Client: The target is a nuclease family protein from Alphaproteobacteria: MTFLFIFFAAQLSCSPSVTDGDTIRCGEERIRLLGIDAPEMGGKCRPGRVCVAGDPKASKANLVRLMKVGPYKIERVGTDRYGRTLALVTAGGVDVGCAQLKAGQAVYVAKWDKGGRVRKACGL

The starting binder is this nanobody: QVQLQESGGGLVQPGGSLRLSCAASGSISSDTILGWYRQPPGKQREWVATIIGKRFTYYADSVKGRFAISRDNAKNTVYLQMNDLKPEDTAVYYCNAITEDSQSWGQGTQVTVSS

Here is the predicted structure of the unmutated complex.
């Protein structure tokens, strides 16, 4: 007996909030923008790493603006060791990770870019 | 608060062109995100185009290569040049502006593409 599976793209019911320049929250789900790194809120970064230059408040504010109007599309590609979803996120047709990079509000991190998805989406 | 007024809609034959304008009543900065959305008859509003700053432009696949978004900061105006219009482009077109503090929508302008 052959089962025909009809996959219905679930319409995401997300009222997103922005945590910082590379992280959003959709209900209980923490979403980390794939392949980019923004200046840290509070002025700290991991020991032994160079902190991303820039103004963390400006970086956050730009992502708030980018996320203001939908429709939202979240392409989930994995999770990180902190339990955040790694994703490409589109708001109103704009890939917000790409827009953060183009605005100078985040930097690209090639080793975090699973399958070159950010490089391809952003034309890097 | 920025108030927005669209104009330039109308009836056009397939293959024709229109230029929509959206005049802002308040100052718009280089950080303001400006966009065009449309609502076809009986359908939900859909995104058309976005401009960030002067040169970062984004387009829905259905309009890419036919439509061009631009802005004139001296006139506080965003434009949508629509070329090679098709019946499926028939919709009410809305302008949207997102500032640091708020967002604004225009009242809409009707575009009808019909023989």
């Amino acid at each position: 007996m052959t089962f025909l599976f009809i996959f219905f793209a679930a319409q995401l019911s997300c009222s997103p909030s922005v945590t910082d320049g590379d992280t959003i929250r959709c209900g209980e789900e923490r979403i980390r923008l794939l392949g980019i790194d923004a200046p840290e809120m509070g002025g700290k970064c991991r020991p032994g790493r160079v902190c991303v230059a820039g103004d963390p408040k400006a970086s956050k504010a730009n992502l708030v603006r980018l996320m203001k109007v939908g429709p939202y599309k979240i392409e989930r590609v994995g999770t990180d060791r902190y339990g955040r979803t790694l994703a490409l996120v589109t708001a109103g047709g704009v890939d917000v990770g790409c827009a953060q990079l183009k605005a100078g509000q985040a930097v690209y991190v090639a080793k975090w870019d699973k399958g070159g998805r950010v490089r391809k989406a952003c034309g890097l | 608060q920025v108030q927005l007024q669209e104009s330039g809609g109308g009836l056009v034959q397939p293959g024709g062109s229109l230029r929509l304008s959206c005049a802002a009543s308040g100052s718009i900065s280089s950080d303001t995100i400006l966009g065009w959305y449309r609502q076809p008859p009986g359908k939900q509003r859909e995104w058309v185009a976005t401009i960030i700053g002067k040169r970062f432009t984004y387009y829905a696949d259905s309009v890419k290569g036919r439509f061009a978004i631009s802005r004139d900061n001296a006139k506080n105006t965003v434009y949508l040049q629509m070329n090679d219009l098709k019946p499926e482009d028939t919709a009410v077109y809305y302008c949207n502006a997102i500032t640091e503090d708020s967002q604004s929508w225009g009242q809409g302008t009707q575009v009808t593409v019909s023989s």

Consultant: The structures and binding effects here are all computed predictions, not measurements.

Client: Numbering sequentially along each chain, binder Ile33 in CDR1 rests against target Arg65 and Leu66. Is I33W predicted to disrupt association?

Consultant: Yes, severely, and the variant has no reliable placement on the target. Those target residues lie on a helix, which may leave too little room for tryptophan's double ring. The starting design remains the parent sequence, the one each change is made on.

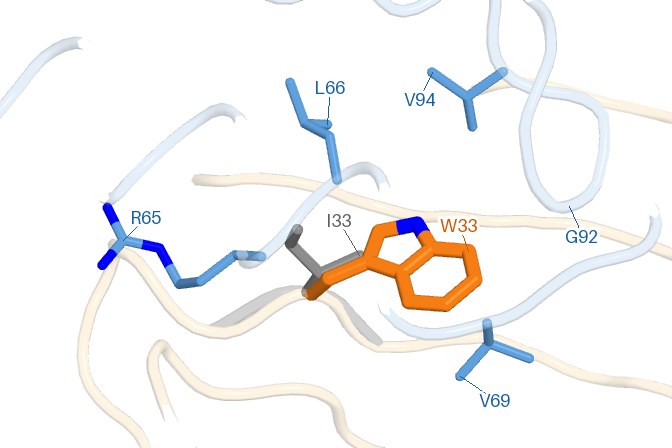
I33W overlaid on the parent's pose near target Arg65 and Leu66, with the old side chain gray, the new one orange and target residues blue. Here and below, any dashes link polar atoms that lie close in one sampled model; the discussion ignores those that don't recur across predictions.

Client: Binder Ile98 in CDR3 touches target Arg65, Lys68 and Val69. What's the effect of I98F on binding?

Consultant: Negative, and strongly so in the prediction. No trustworthy bound arrangement emerges. Isoleucine can nestle against valine and the hydrocarbon stems of arginine and lysine, where a larger, rigid ring probably fits poorly.

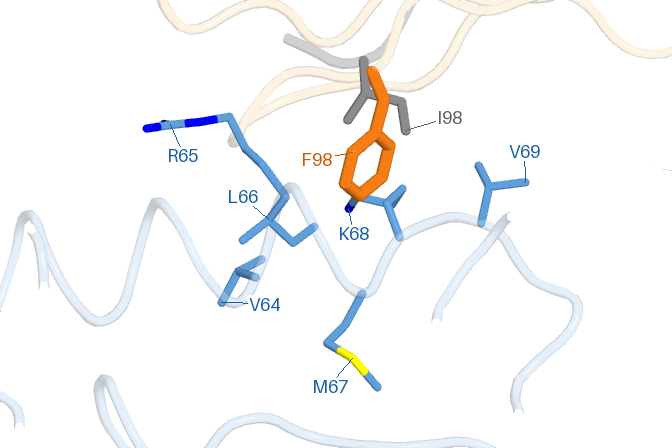
I98F overlaid on the parent's pose, with target Arg65, Lys68 and Val69.

Client: Binder Asp31 in CDR1 only grazes target Arg65. Does pairing D31F with I98F enhance affinity over the parent sequence?

Consultant: No, predicted affinity is greatly diminished, and the binder's position is again uncertain. Since I98F is damaging alone, this shows only that D31F fails to rescue it.

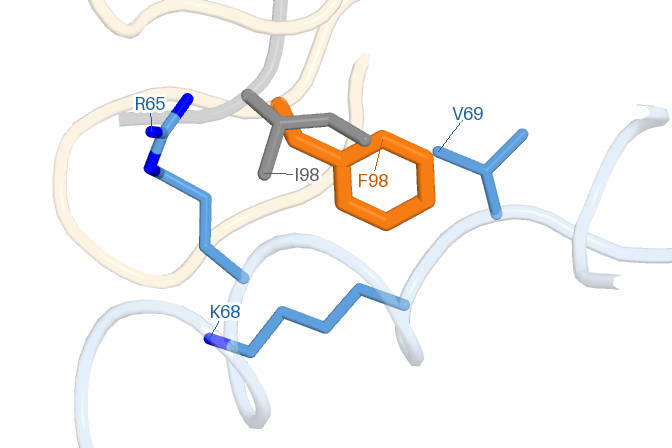
I98F with target Arg65, Lys68 and Val69.

Client: Binder Thr50 and Tyr58 in CDR2 both lean on target Val94. How would you classify the variant with T50S and Y58F?

Consultant: Affinity-reducing, by prediction, with no dependable complex to inspect. Serine lacks threonine's methyl group and phenylalanine lacks tyrosine's hydroxyl. Either loss could matter beside this target loop, and the pair doesn't separate them.

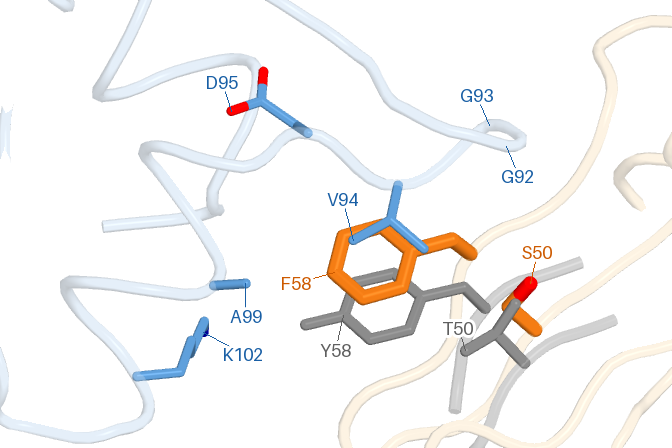
T50S and Y58F around target Gly93, Val94 and Asp95.

Client: Does I33V, shortening the binder side chain that meets target Arg65 and Leu66, disrupt association?

Consultant: Yes, modelled association is badly disrupted, and the docking is unresolved. Valine is just one carbon smaller, which suggests that isoleucine's full reach is needed to meet the helix.

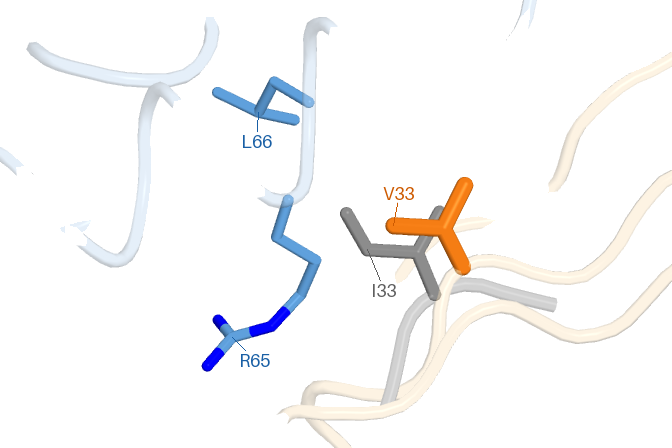
I33V beside target Arg65 and Leu66.

Client: I33A cuts that same side chain down to a methyl group. What's the effect on binding?

Consultant: Strongly negative in the prediction, with no convincing placement. Larger and smaller replacements both fare poorly, so this spot seems to select for shape as well as hydrophobicity.

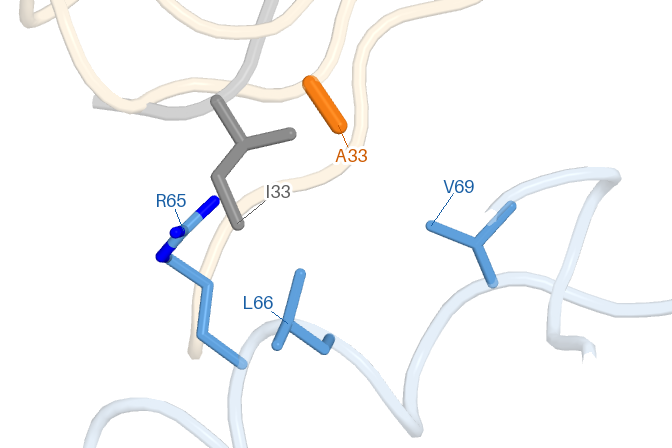
I33A with target Arg65, Leu66 and Val69.

Client: Take I33V together with Y58I, which replaces the binder ring lying against target Val94. Is affinity enhanced over the parent sequence?

Consultant: No, it is expected to be much diminished, and the contacts can't be read reliably. I33V could account for that by itself, so the effect of isoleucine at binder position 58 stays open.

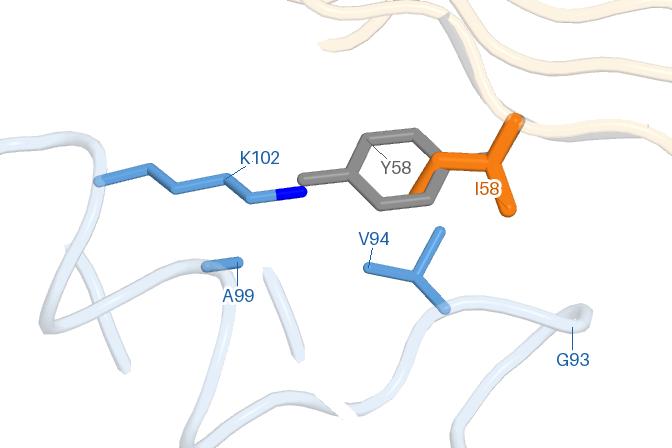
Y58I overlaid on the parent's pose, near target Val94, Ala99 and Lys102.

Client: Binder Gly53 in CDR2 makes no consistent contact with the target. Is G53Q affinity-enhancing, affinity-reducing or neutral?

Consultant: Affinity-enhancing, by a large predicted margin. Gln53 reaches target Ala103, on a helix. Elsewhere, binder Asp31 gains a backbone hydrogen bond to target Arg65, and binder Ile33 meets target Val69. Binder framework residue Tyr37 trades packing against that valine for a hydrogen bond to its backbone, while binder Trp47 loses its hydrogen bond to the backbone of target Gly92.

Glutamine probably extends the interface into space that glycine leaves empty. G53Q is carried forward into the parent sequence.

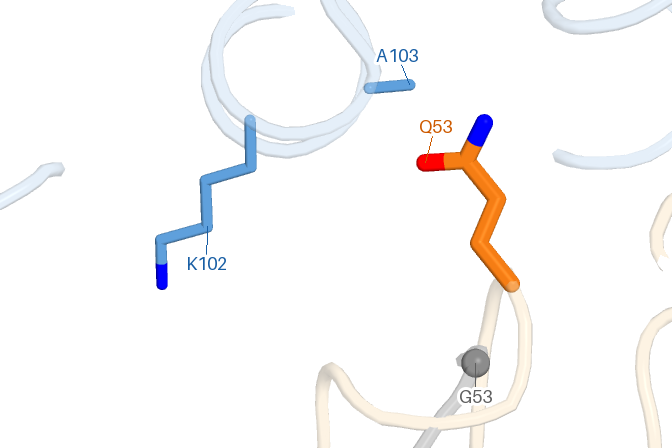
G53Q beside target Lys102 and Ala103.

Client: Y58R puts a positive charge where the binder's tyrosine touches target Val94. Does it disrupt association?

Consultant: Yes, predicted association is far weaker. Arg58 keeps the Val94 contact and forms a salt bridge with target Asp95, but the binder shifts. The contacts that binder Asp31, Ile33 and Tyr37 gained with G53Q disappear, Tyr37 and Trp47 recover their earlier ones, and binder Phe56 meets target Val94. The salt bridge apparently can't make up for the lost ring and altered seating.

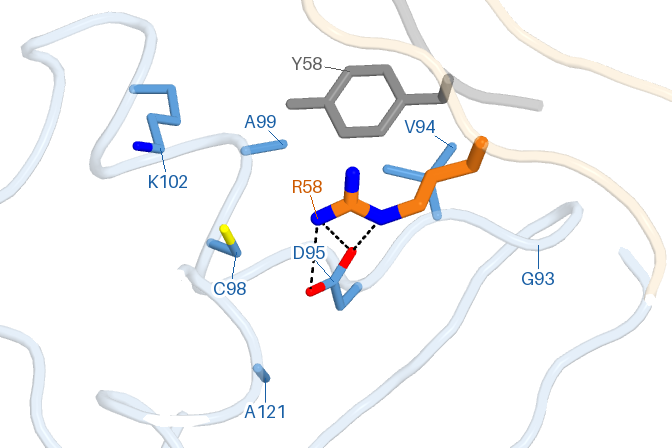
Y58R with target Val94, Asp95, Cys98 and Ala99.

Client: In CDR2, binder Ile52 brushes target Leu66, Val94 and Ala99, while binder Gln53 rests on target Ala103. What's the effect of I52L with Q53R?

Consultant: Sharply negative for predicted binding, leaving no well-defined complex. Arginine might be repelled by nearby target Lys102, or leucine's different branching might fit poorly. This variant can't distinguish the two.

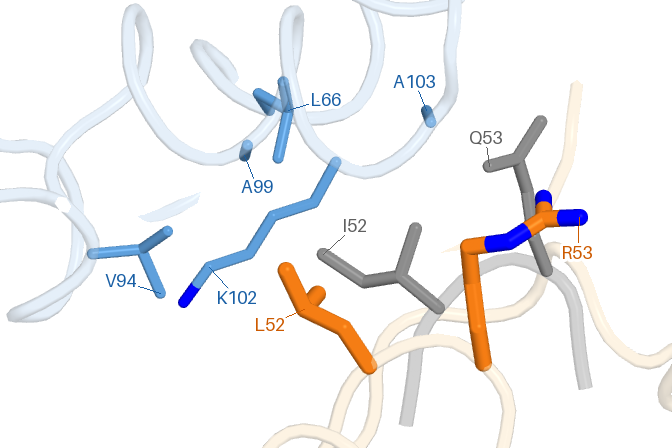
I52L and Q53R with target Leu66, Val94, Ala99, Lys102 and Ala103.

Client: Y58E swaps the binder ring on target Val94 for an acid. Does this variant show enhanced affinity over the parent sequence?

Consultant: No, computed affinity is greatly diminished, and the binder finds no clear seat. Both charges now fare poorly here, plausibly because covering a valine calls for a nonpolar surface.

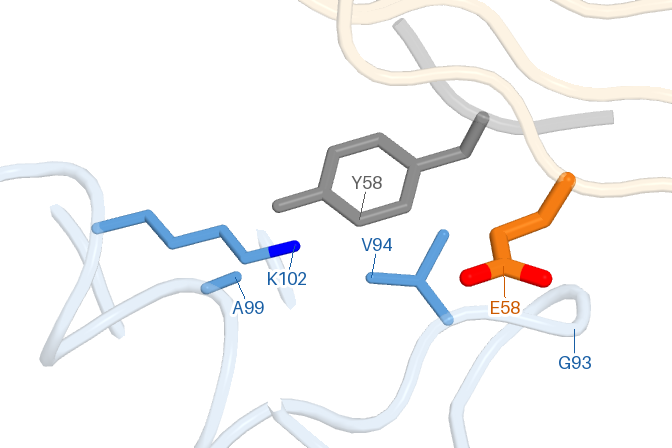
Y58E near target Val94, Ala99 and Lys102.

Client: Binder Asp31 lies against target Arg65 and makes a backbone hydrogen bond to it, and binder Phe56 in CDR2 contacts target Lys102. How does D31G with F56L classify?

Consultant: Strongly affinity-reducing in the prediction, with a bound geometry too uncertain to interpret. Glycine may loosen CDR1, and leucine may cover the lysine's stem less well than a flat ring, but neither change is isolated.

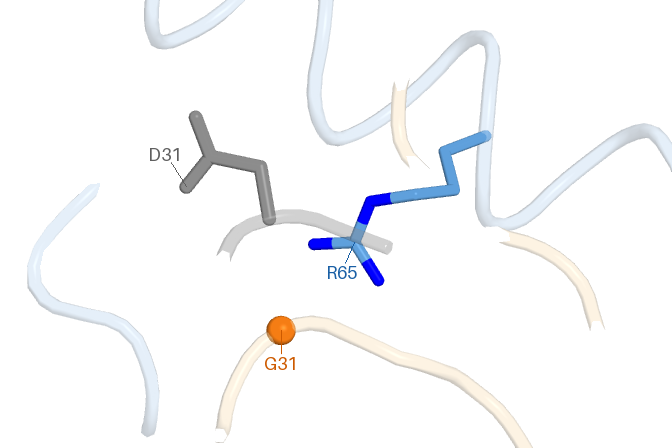
D31G beside target Arg65.

Client: Binder Arg55 in CDR2 has no lasting target contact, and binder Tyr58 sits on target Val94. Does R55G with Y58F disrupt association?

Consultant: No, association is predicted to be promoted. Gly55 has no regular partner either, but Phe58 touches target Cys98 and Ala99 as well as Val94. Binder Ile52 settles against target Ala99, and binder Gln53 hydrogen-bonds to target Asn62. At target Val69, binder Tyr37 returns from hydrogen bonding to packing, and binder Ile33 loses contact.

Dropping the hydroxyl may suit this nonpolar patch, while glycine may relax the loop or remove an unhelpful charge. Neither gets sole credit, especially as Y58F also appears in the poorer variant with T50S. Both R55G and Y58F join the parent sequence.

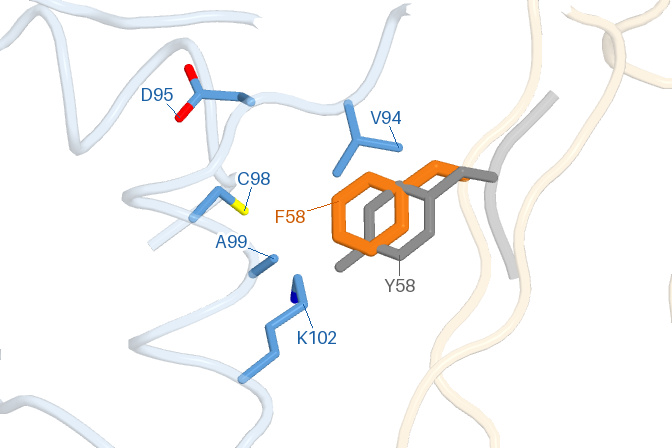
Y58F with target Val94, Cys98 and Ala99.

Client: Binder Ile52 now presses against target Ala99. What does I52L alone do to binding?

Consultant: Negative, with a large predicted loss. Leu52 still touches Ala99, so the contacts don't explain it. Perhaps isoleucine's branching close to the backbone helps hold CDR2 in shape.

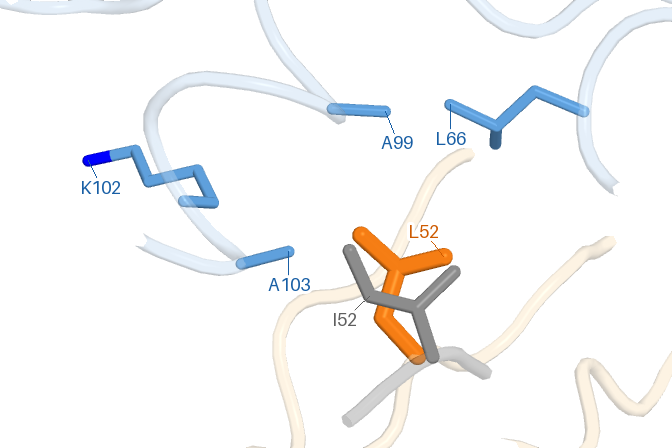
I52L near target Leu66, Ala99 and Ala103.

Client: Binder Phe56 lies along target Lys102, while its neighbor Thr57 has no stable target contact. Does F56Y with T57A enhance affinity over the parent sequence?

Consultant: No, predicted affinity is comparable. Tyr56 keeps the lysine contact and Ala57 gains none, so preserving the aromatic ring may be enough. The parent sequence stays as it is.

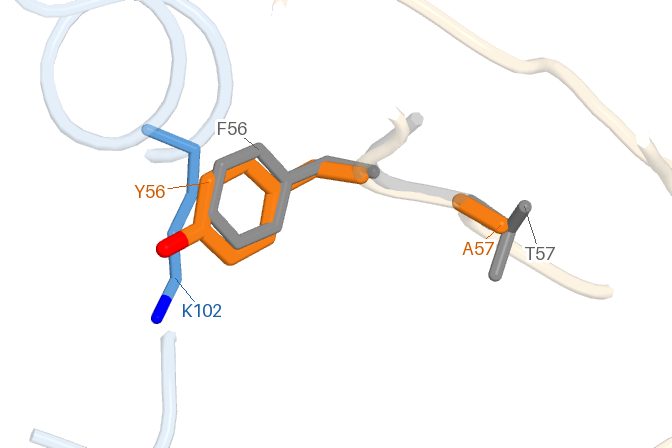
F56Y and T57A with target Lys102.

Client: Binder Ile28 in CDR1 makes no sustained contact with the target. How would you classify I28L?

Consultant: Neutral for predicted affinity. Leu28 doesn't engage the target either, which is probably why this conservative swap matters so little. It isn't kept.

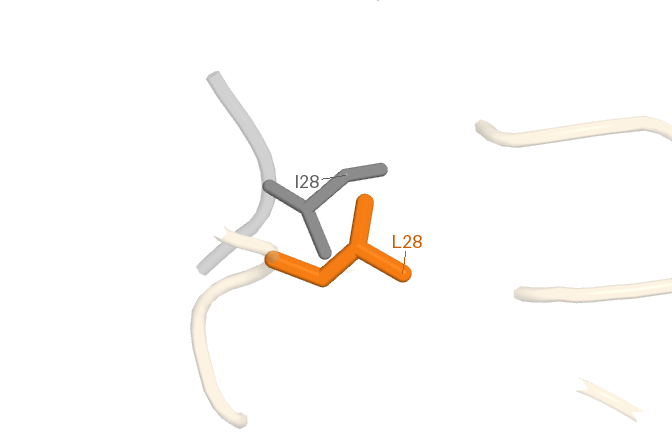
I28L, with no target residue close enough to be drawn.

Client: Binder Thr50 touches target Val94. Does T50I disrupt association?

Consultant: No, modelled association is essentially unaffected. Ile50 spans target Val69 and Val94. Binder Asp31 gains a salt bridge with target Arg65, binder Tyr37 hydrogen-bonds to the backbone of target Val69, and binder Trp47 touches that valine too. However, binder Gln53 loses its bond to target Asn62, and binder Gln103 in CDR3 comes off target Lys68. The gains and losses may cancel, and the change isn't carried forward.

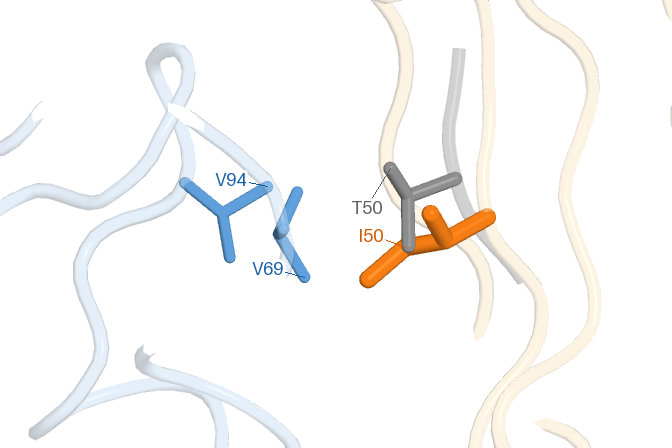
T50I with target Val69 and Val94.

Client: Which design comes out best overall?

Consultant: The one carrying G53Q, R55G and Y58F. It is predicted to bind far better than the starting design, and its interface is modelled with confidence.

Its sequence is: QVQLQESGGGLVQPGGSLRLSCAASGSISSDTILGWYRQPPGKQREWVATIIQKGFTFYADSVKGRFAISRDNAKNTVYLQMNDLKPEDTAVYYCNAITEDSQSWGQGTQVTVSS

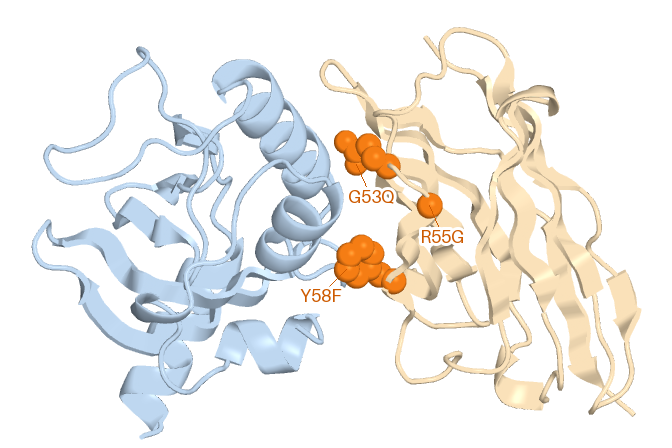
The whole final complex, with the target pale blue, the binder pale orange and the side chains that differ from the start as orange spheres.

Client: What does this target want from a binder?

Consultant: The predictions favor closely fitted, mostly nonpolar side chains against two helical stretches and the nearby loops. Binder Ile33 and Ile98 together cover target Arg65, Leu66, Lys68 and Val69, and isoleucine is preferred to every replacement tried at either position. Around them, binder Asp31 makes a backbone hydrogen bond to target Arg65, binder Gln103 meets target Lys68, and binder Tyr37 meets target Val69. Binder Trp47 covers the target loop from Gly92 to Val94.

In CDR2, the predictions favor isoleucine at 52 against target Ala99, and glutamine at 53 to reach target Ala103 and hydrogen-bond to Asn62. That glutamine is the only improvement traced to a single change. They also favor aromatic rings at 56, along target Lys102, and at 58, over target Val94, Cys98 and Ala99. Binder position 50 accepts threonine or isoleucine.

They argue against resizing binder Ile33, putting phenylalanine at 98 or leucine at 52, and placing either charge at 58. An added salt bridge or extra contact doesn't by itself improve predicted binding, so judge each change by what happens across the whole interface.